The antibody covered a mostly helical, highly charged surface on a bacteriocin-protection protein of the YdeI/OmpD-associated family from Actinomyces. The patch ran from an exposed tryptophan and its neighbours, past glutamates, to a short loop and a helix rich in lysine and arginine.

Target sequence: MSNEQTGIPAELAEALSGNETAEKIFAALPSSHQNEYLRWIGEAKRAETRQRRAAKAVEMLVDKHG

Starting antibody Fv: VH: QVQLVQSGAEVKKPGSSVKVSCKASGGRFSNFRISWVRQAPGQGLEWMGWIIPFMGLTNYAQKFQGRVIITADESSNTAYMELNSLKSEDTAVYYCAKILSEYYDGGRSYSHRALDIWGQGTMVTVSS VL: DIVLTQTPLSLPVSLGDQASISCRSSQSLLFNDRYNFLHWYLQKPGQSPKLLIYKGSNRFSGVPDRFSGSGSGTDFTLKISRVEAEDLGVYFCSQNFQDDELTFGAGTKLELK

A model of the two together, with the target as the first chain:
């Protein structure tokens, strides 16, 4: 239980909650693909950068899988 | 063993474009992050941008924004860097390099952006 | 906007000497009071750069223990305890503290007297 997938950045969680299509697409991705989005967004040191990356991620999810 | 092999030297005229390839082997290309760095003769290293091939996601240095296009083709394990509107000061050796794997700390992984594997370099000469 | 200033620009040595190369950053590279986003490379004549040290003090795989990195925040040092001929070349520091920025220092040429 100490190994929950806690790497979901708040900024991504917010962006996904605002886009039901992107949220469903993200949830259906293989864990390796999900982890690349989480890693890219979460590795940013500043919240402004994480917010921008989260918004871009939502756009990309819909674009690649919509 | 991860290797990056670049396309051969090119001679270009001012105003034209160049596209350098960087073929990866010995690893899972979709997991790589590839950076492009150039070095003018007798000068230091200058970062141009990077790509996450799996996502097709790029980030460019401000100096090159609008002139550089970095792409990747997962089917051929190849990254590309295209530089447009060439000038004589673009004469340089162009390198691709792999970004070192991240480490995990406090529920967040960090990217080092350290460049652990480098291609052999591609000389691009811009002259009339 | 982060500028890395290396000193000296040229460092003449004899084989067996200790060498010390400085990299000074215009802003702190220390994140979370623990991680310095400063790296060191060696470029031997006619070759691609090679990673030596990452995060200020971590030797990359295969790098001899005569190389050590130290410092924190704005002031960093690369030391070579006993210079060998294969150590000659240009040393670059680099930083990636800014999320979307990566820059290099101008380089320090380690060369024989």

Residues were numbered sequentially along each chain, not by an antibody numbering scheme. All structures and binding outcomes were computed predictions, with nothing measured at the bench.

Trial 1 changed heavy-chain serine 111 to glycine, in CDR-H3, and was predicted to be harmless. The serine had rested against target Glu43, while the glycine made a backbone-to-backbone hydrogen bond with it. Light-chain Phe97 stopped packing against target Lys45. With no net gain, the starting sequence remained the working design.

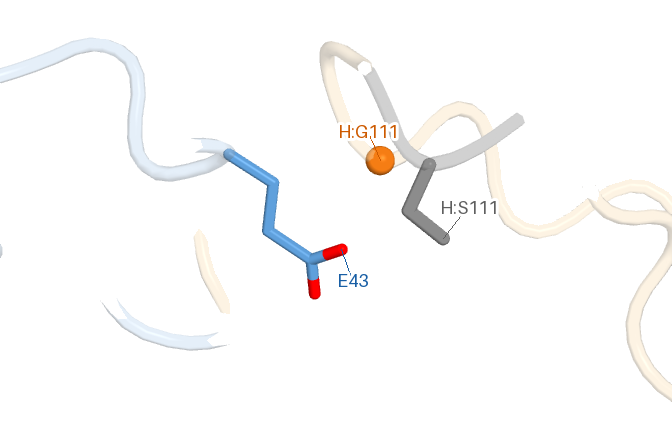
Heavy-chain serine 111 to glycine beside target Glu43, with the old side chain gray, the new one orange and target residues blue. Throughout, dashed lines are the polar contacts of just the one model drawn; only those that persist from model to model count as bonds in the text.

In trial 2, heavy-chain glycine 107 to threonine left the ranking essentially unchanged. This CDR-H3 glycine had only grazed target Gly7, and the threonine found no consistent partner. Heavy-chain Tyr104 gained contact with target Pro9, Leu38 and Arg39, to no evident benefit. The substitution was dropped.

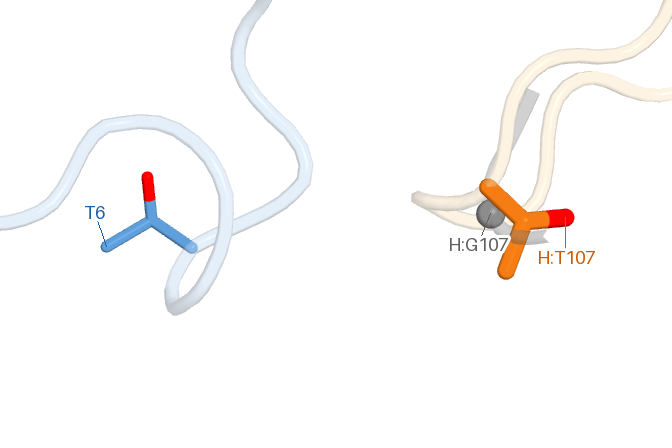
Heavy-chain glycine 107 to threonine, shown with target Thr6.

Trial 3, heavy-chain arginine 113 to tyrosine, ranked higher. The CDR-H3 arginine had formed a salt bridge with target Glu43 but also sat near the positive charge of target Arg53, which the neutral tyrosine merely brushed. Relief of that repulsion may have outweighed the lost bridge. Heavy-chain Ser111 also gained a backbone hydrogen bond with Glu43, while light-chain Phe97 lost its packing on target Lys45. The tyrosine entered the working design.

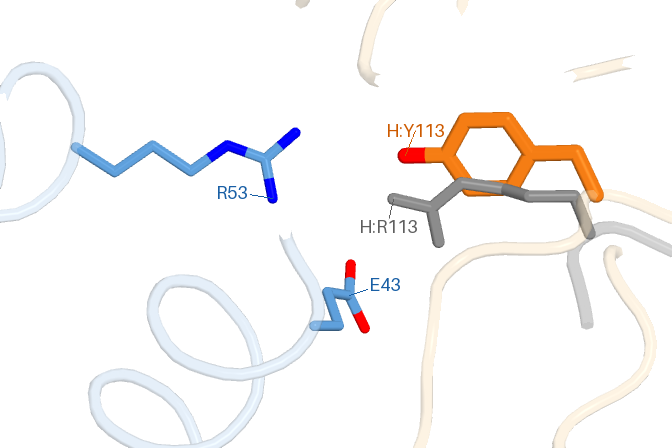
Heavy-chain arginine 113 to tyrosine, with target Glu43 and Arg53.

Trial 4 combined heavy-chain phenylalanine 54 to leucine with methionine 55 to leucine, both in CDR-H2, and predicted affinity was much higher. Leu54 kept the phenylalanine's contacts with target His33 and Glu36 and added Ser32. The methionine had lain against target Tyr37, Trp40 and Met60, whereas Leu55 met His33, Glu36 and Tyr37 and hydrogen-bonded through its backbone to Lys64.

Heavy-chain Trp50 now reached target Trp40, and Ile52 reached Glu36, although CDR-H3 lost some contact with target Gly42 and Glu43. The compact, branched leucines probably seated CDR-H2 more snugly on the helix. Neither could be credited alone, and both were kept.

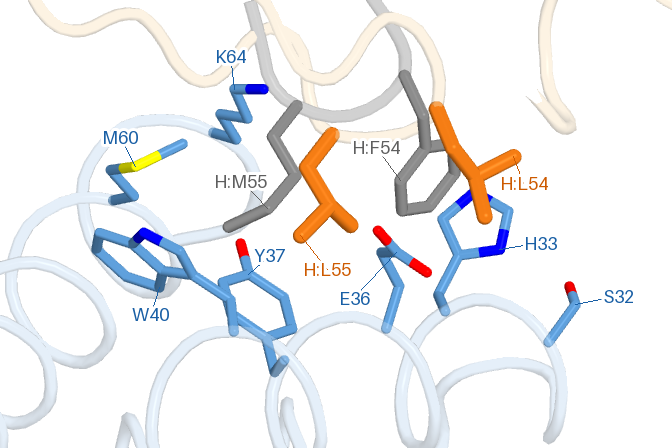
Heavy-chain phenylalanine 54 to leucine and methionine 55 to leucine, with target Ser32, His33, Glu36, Tyr37, Trp40, Met60 and Lys64.

For trial 5, light-chain aspartate 100 to tryptophan was predicted to be harmful. The CDR-L3 aspartate's salt bridge with target Arg53 gave way to glancing contacts with Arg46, Thr49 and Arg52. Light-chain Asp99 gained a backbone hydrogen bond to Arg53 but lost its bond to Thr49, and Phe97 lost its bond to target Lys45. A bulky neutral ring seemed a poor replacement for an acid among arginines, and the aspartate stayed.

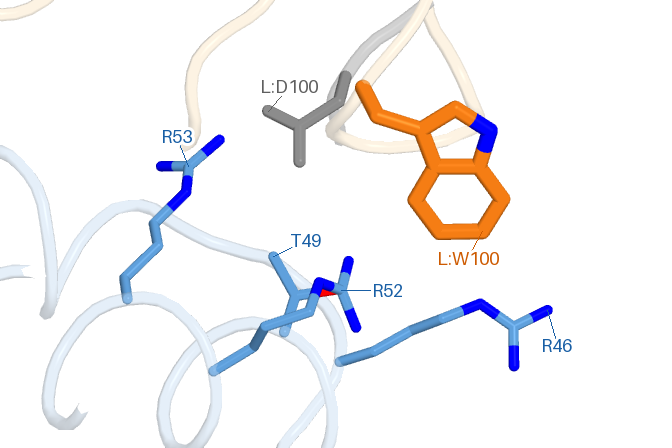
Light-chain aspartate 100 to tryptophan, with target Arg46, Thr49, Arg52 and Arg53.

Trial 6 paired heavy-chain tyrosine 113 to phenylalanine with light-chain aspartate 99 to valine, and scored far below the working design. Asp99 had packed against target Ala44, Lys45 and Thr49, formed a salt bridge with Lys45, and hydrogen-bonded to Thr49 and the backbone of Lys45 and Arg46. Valine, with no polar side-chain atoms, retained only the packing on Thr49. Phe113 lost the tyrosine's faint contact with target Arg53, and CDR-H2 loosened. Losing the aspartate's network was the likelier cause, though it was not isolated. Both substitutions were discarded.

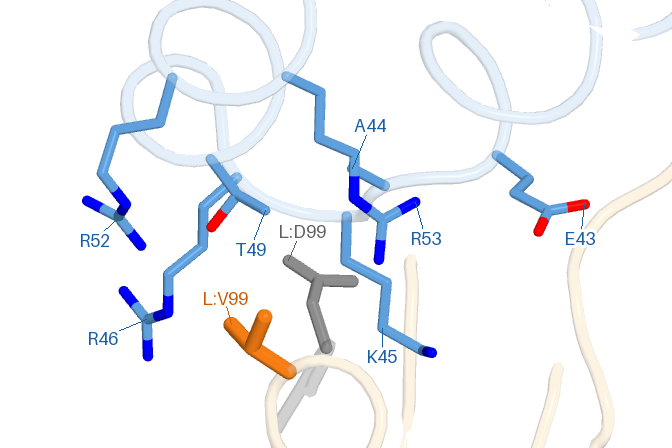
Light-chain aspartate 99 to valine, with target Ala44, Lys45, Arg46, Thr49 and nearby residues.

With heavy-chain leucine 57 to glycine and tyrosine 110 to lysine, trial 7 ranked lower. Leu57 had covered target Trp40 and Met60, but glycine hardly reached Met60. Tyr110 had leaned on target Lys45, while the lysine only skimmed Glu43. The heavy-chain leucines at 54 and 55 also shed some contact. Each substitution removed nonpolar packing, so either could have been responsible, and neither was kept.

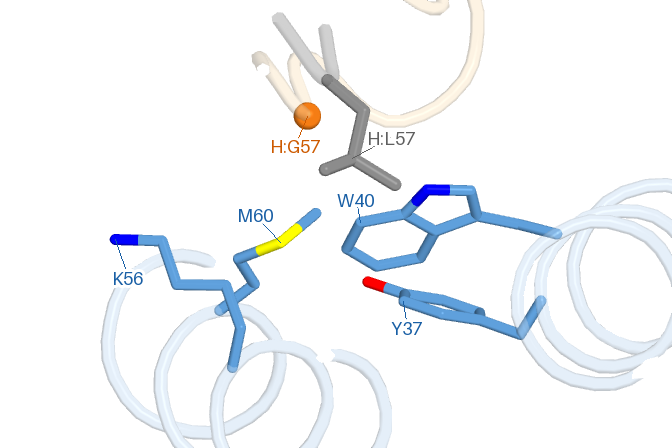
Heavy-chain leucine 57 to glycine, with target Tyr37, Trp40, Lys56 and Met60.

Trial 8 introduced heavy-chain glycine 56 to aspartate and serine 111 to glycine, and scored above the working design. Gly111 kept the serine's backbone hydrogen bond to target Lys45 and replaced its packing on Glu43 with a backbone-to-backbone bond. Heavy-chain Tyr113 also gained a hydrogen bond to Glu43. Position 56 stayed peripheral, its light contact shifting from target Lys64 to Met60, though an acid may have suited this lysine-bearing helix. Gly111 alone had made no difference in the starting design, so the gain could have come from the aspartate, the changed background or the combination. Both were carried forward.

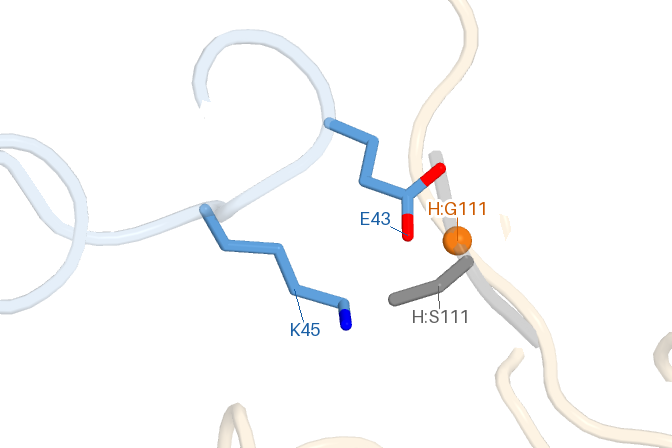
Heavy-chain serine 111 to glycine, with target Glu43 and Lys45.

Predicted affinity held level in trial 9, which changed heavy-chain leucine 54 to isoleucine and serine 101 to arginine. Ile54 met the same target residues as the leucine: Ser32, His33 and Glu36. Ser101 had lacked a regular partner, whereas the arginine formed a salt bridge with Glu36 and pressed against target Arg39. Attraction and repulsion may have cancelled. Heavy-chain Tyr113 gained a hydrogen bond to target Arg53, but the working design stood.

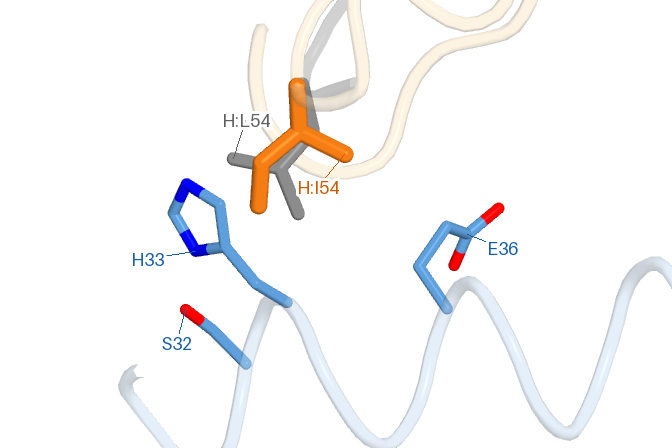
Heavy-chain leucine 54 to isoleucine, with target Ser32, His33 and Glu36.

Trial 10 took heavy-chain arginine 33 to tyrosine, in CDR-H1, and predicted affinity was lower. The arginine had bridged target Glu36 and Glu43, despite lying near Arg39. Tyrosine packed against Arg39 and Glu43 and hydrogen-bonded to the latter, but offered no charge. Heavy-chain Trp50 lost target Trp40, and light-chain Phe97 lost its bond to target Lys45. Between the glutamates, a positive charge appeared worth the nearby repulsion, and the arginine was retained.

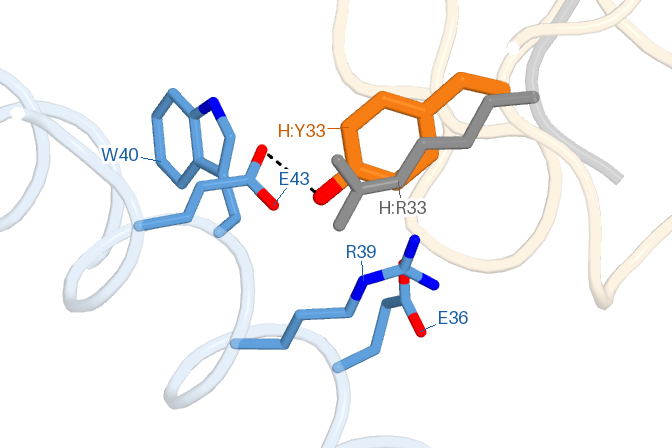
Heavy-chain arginine 33 to tyrosine, with target Glu36, Arg39, Trp40 and Glu43.

In trial 11, heavy-chain isoleucine 52 to valine together with leucine 54 to isoleucine was predicted to be harmful. The shorter valine still touched target Glu36 but no longer reached Trp40, while Ile54 preserved the leucine's contacts. Since Ile54 had been tolerated in trial 9, the lost cover on Trp40 was the more plausible explanation. The pair was set aside.

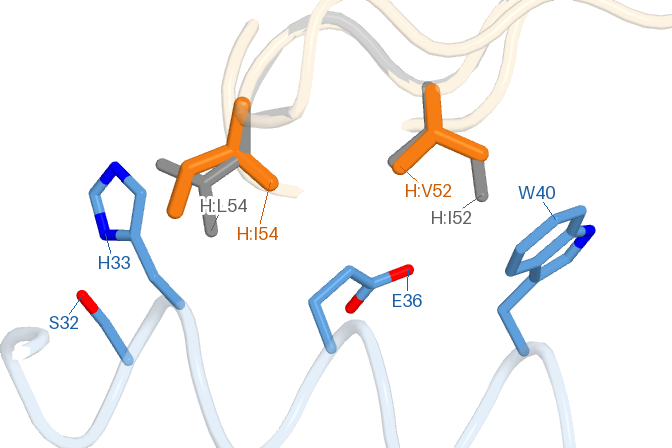
Heavy-chain isoleucine 52 to valine and leucine 54 to isoleucine, with target Ser32, His33, Glu36 and Trp40.

Trial 12, heavy-chain arginine 33 to tyrosine with light-chain phenylalanine 37 to isoleucine, ranked lower. Tyr33 again traded the salt bridges to target Glu36 and Glu43 for packing and a hydrogen bond, and light-chain Phe97 again lost its bond to target Lys45. Ile37, in CDR-L1, rested on Lys45 as the phenylalanine had. The tyrosine alone could have accounted for the decline, leaving the isoleucine's effect uncertain. Neither was adopted.

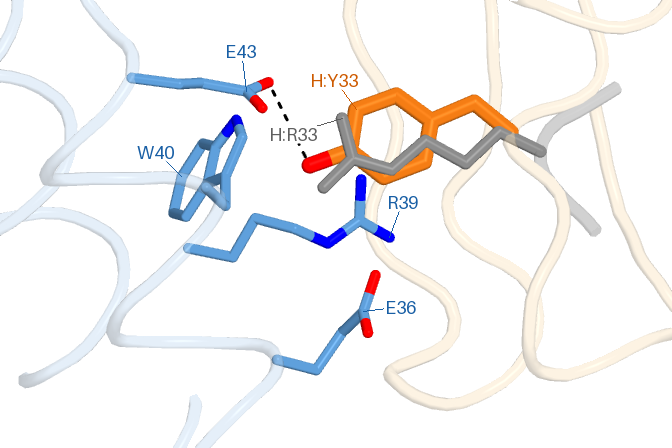
Heavy-chain arginine 33 to tyrosine, with target Glu36, Arg39, Trp40 and Glu43.

Heavy-chain tyrosine 104 to arginine and light-chain phenylalanine 97 to leucine, in trial 13, scored about the same as the working design. Arg104 gave up the tyrosine's packing on target Arg39 and found nothing lasting instead. Leu97 only grazed target Lys45, to which Phe97 had made a backbone hydrogen bond. These contacts were apparently dispensable, but with no gain the substitutions were left out.

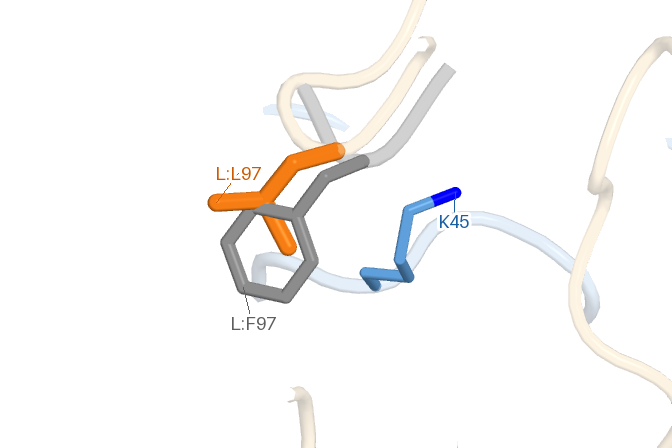
Light-chain phenylalanine 97 to leucine, with target Lys45.

Trial 14 changed heavy-chain leucine 54 to isoleucine and leucine 57 to isoleucine, and was predicted to be harmless. Both kept their target partners: Ser32, His33 and Glu36 for position 54, and Trp40 and Met60 for position 57. Heavy-chain Trp50 and Thr58 lost contact with target Trp40 and Lys56 respectively, while Arg33 gained packing on target Arg39. Similar nonpolar bulk seemed sufficient here, and the leucines remained.

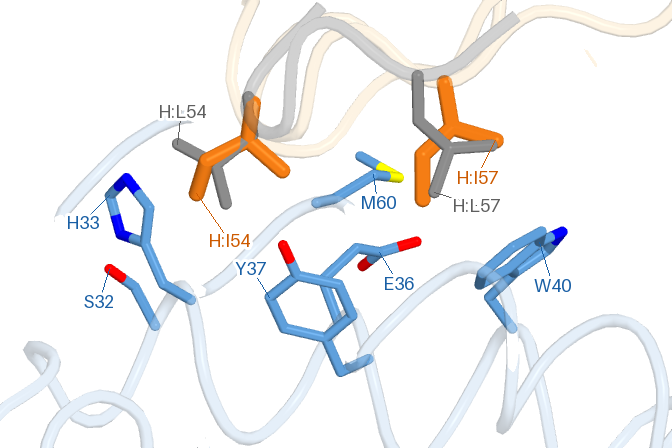
Heavy-chain leucine 54 to isoleucine and leucine 57 to isoleucine, with target Ser32, His33, Glu36, Tyr37, Trp40 and Met60.

Trial 15 joined heavy-chain tyrosine 104 to histidine with light-chain aspartate 99 to histidine, and scored below the working design. His104 lost the contact with target Arg39. His99 hydrogen-bonded to target Lys45 and the Glu43 backbone and touched Ala44 and Arg53, but lacked the aspartate's salt bridge and its bonds to Arg46 and Thr49. Heavy-chain Leu55, Thr58 and Gly111 also lost contacts. Because replacing Tyr104 had been tolerated in trial 13, position 99 was the likelier cause. Neither histidine was kept.

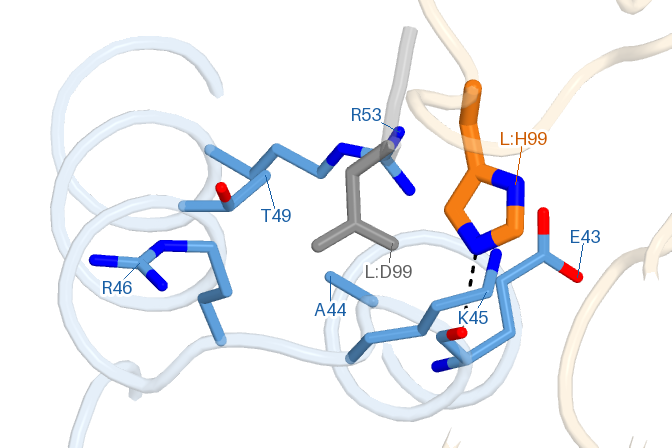
Light-chain aspartate 99 to histidine, with target Glu43, Ala44, Lys45, Arg46, Thr49 and Arg53.

The best design was the one from trial 8, which ranked far higher than the start and had a confidently predicted interface. It carried heavy-chain Leu54, Leu55, Asp56, Gly111 and Tyr113, with the light chain unchanged.

Final sequence: VH: QVQLVQSGAEVKKPGSSVKVSCKASGGRFSNFRISWVRQAPGQGLEWMGWIIPLLDLTNYAQKFQGRVIITADESSNTAYMELNSLKSEDTAVYYCAKILSEYYDGGRSYGHYALDIWGQGTMVTVSS VL: DIVLTQTPLSLPVSLGDQASISCRSSQSLLFNDRYNFLHWYLQKPGQSPKLLIYKGSNRFSGVPDRFSGSGSGTDFTLKISRVEAEDLGVYFCSQNFQDDELTFGAGTKLELK

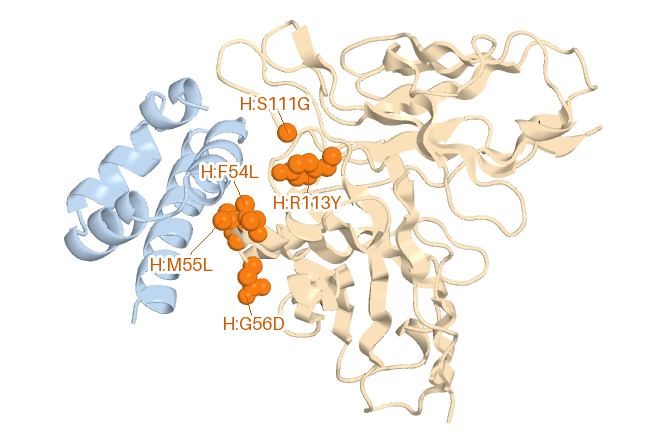
The final complex, with the target pale blue, the antibody pale orange and side chains that differ from the start as orange spheres.

Overall, the predictions favored nonpolar cover on the target's helical face around His33, Tyr37, Trp40 and Met60. That meant isoleucine at heavy-chain 52, leucine at 55, and leucine or isoleucine at 54 and 57. They also favored matched charges: heavy-chain Arg33 between target Glu36 and Glu43, light-chain Asp99 against the Lys45 loop, and light-chain Asp100 beside Arg52 and Arg53. In CDR-H3, they preferred tyrosine to arginine at 113, and accepted glycine at 111, with its backbone bonded to the target, in company with Asp56. The changes to avoid, judged partly from paired substitutions, were shortening the side chains over Trp40, removing the charge at heavy-chain 33 or light-chain 99 and 100, and placing a positive charge next to the target's arginines.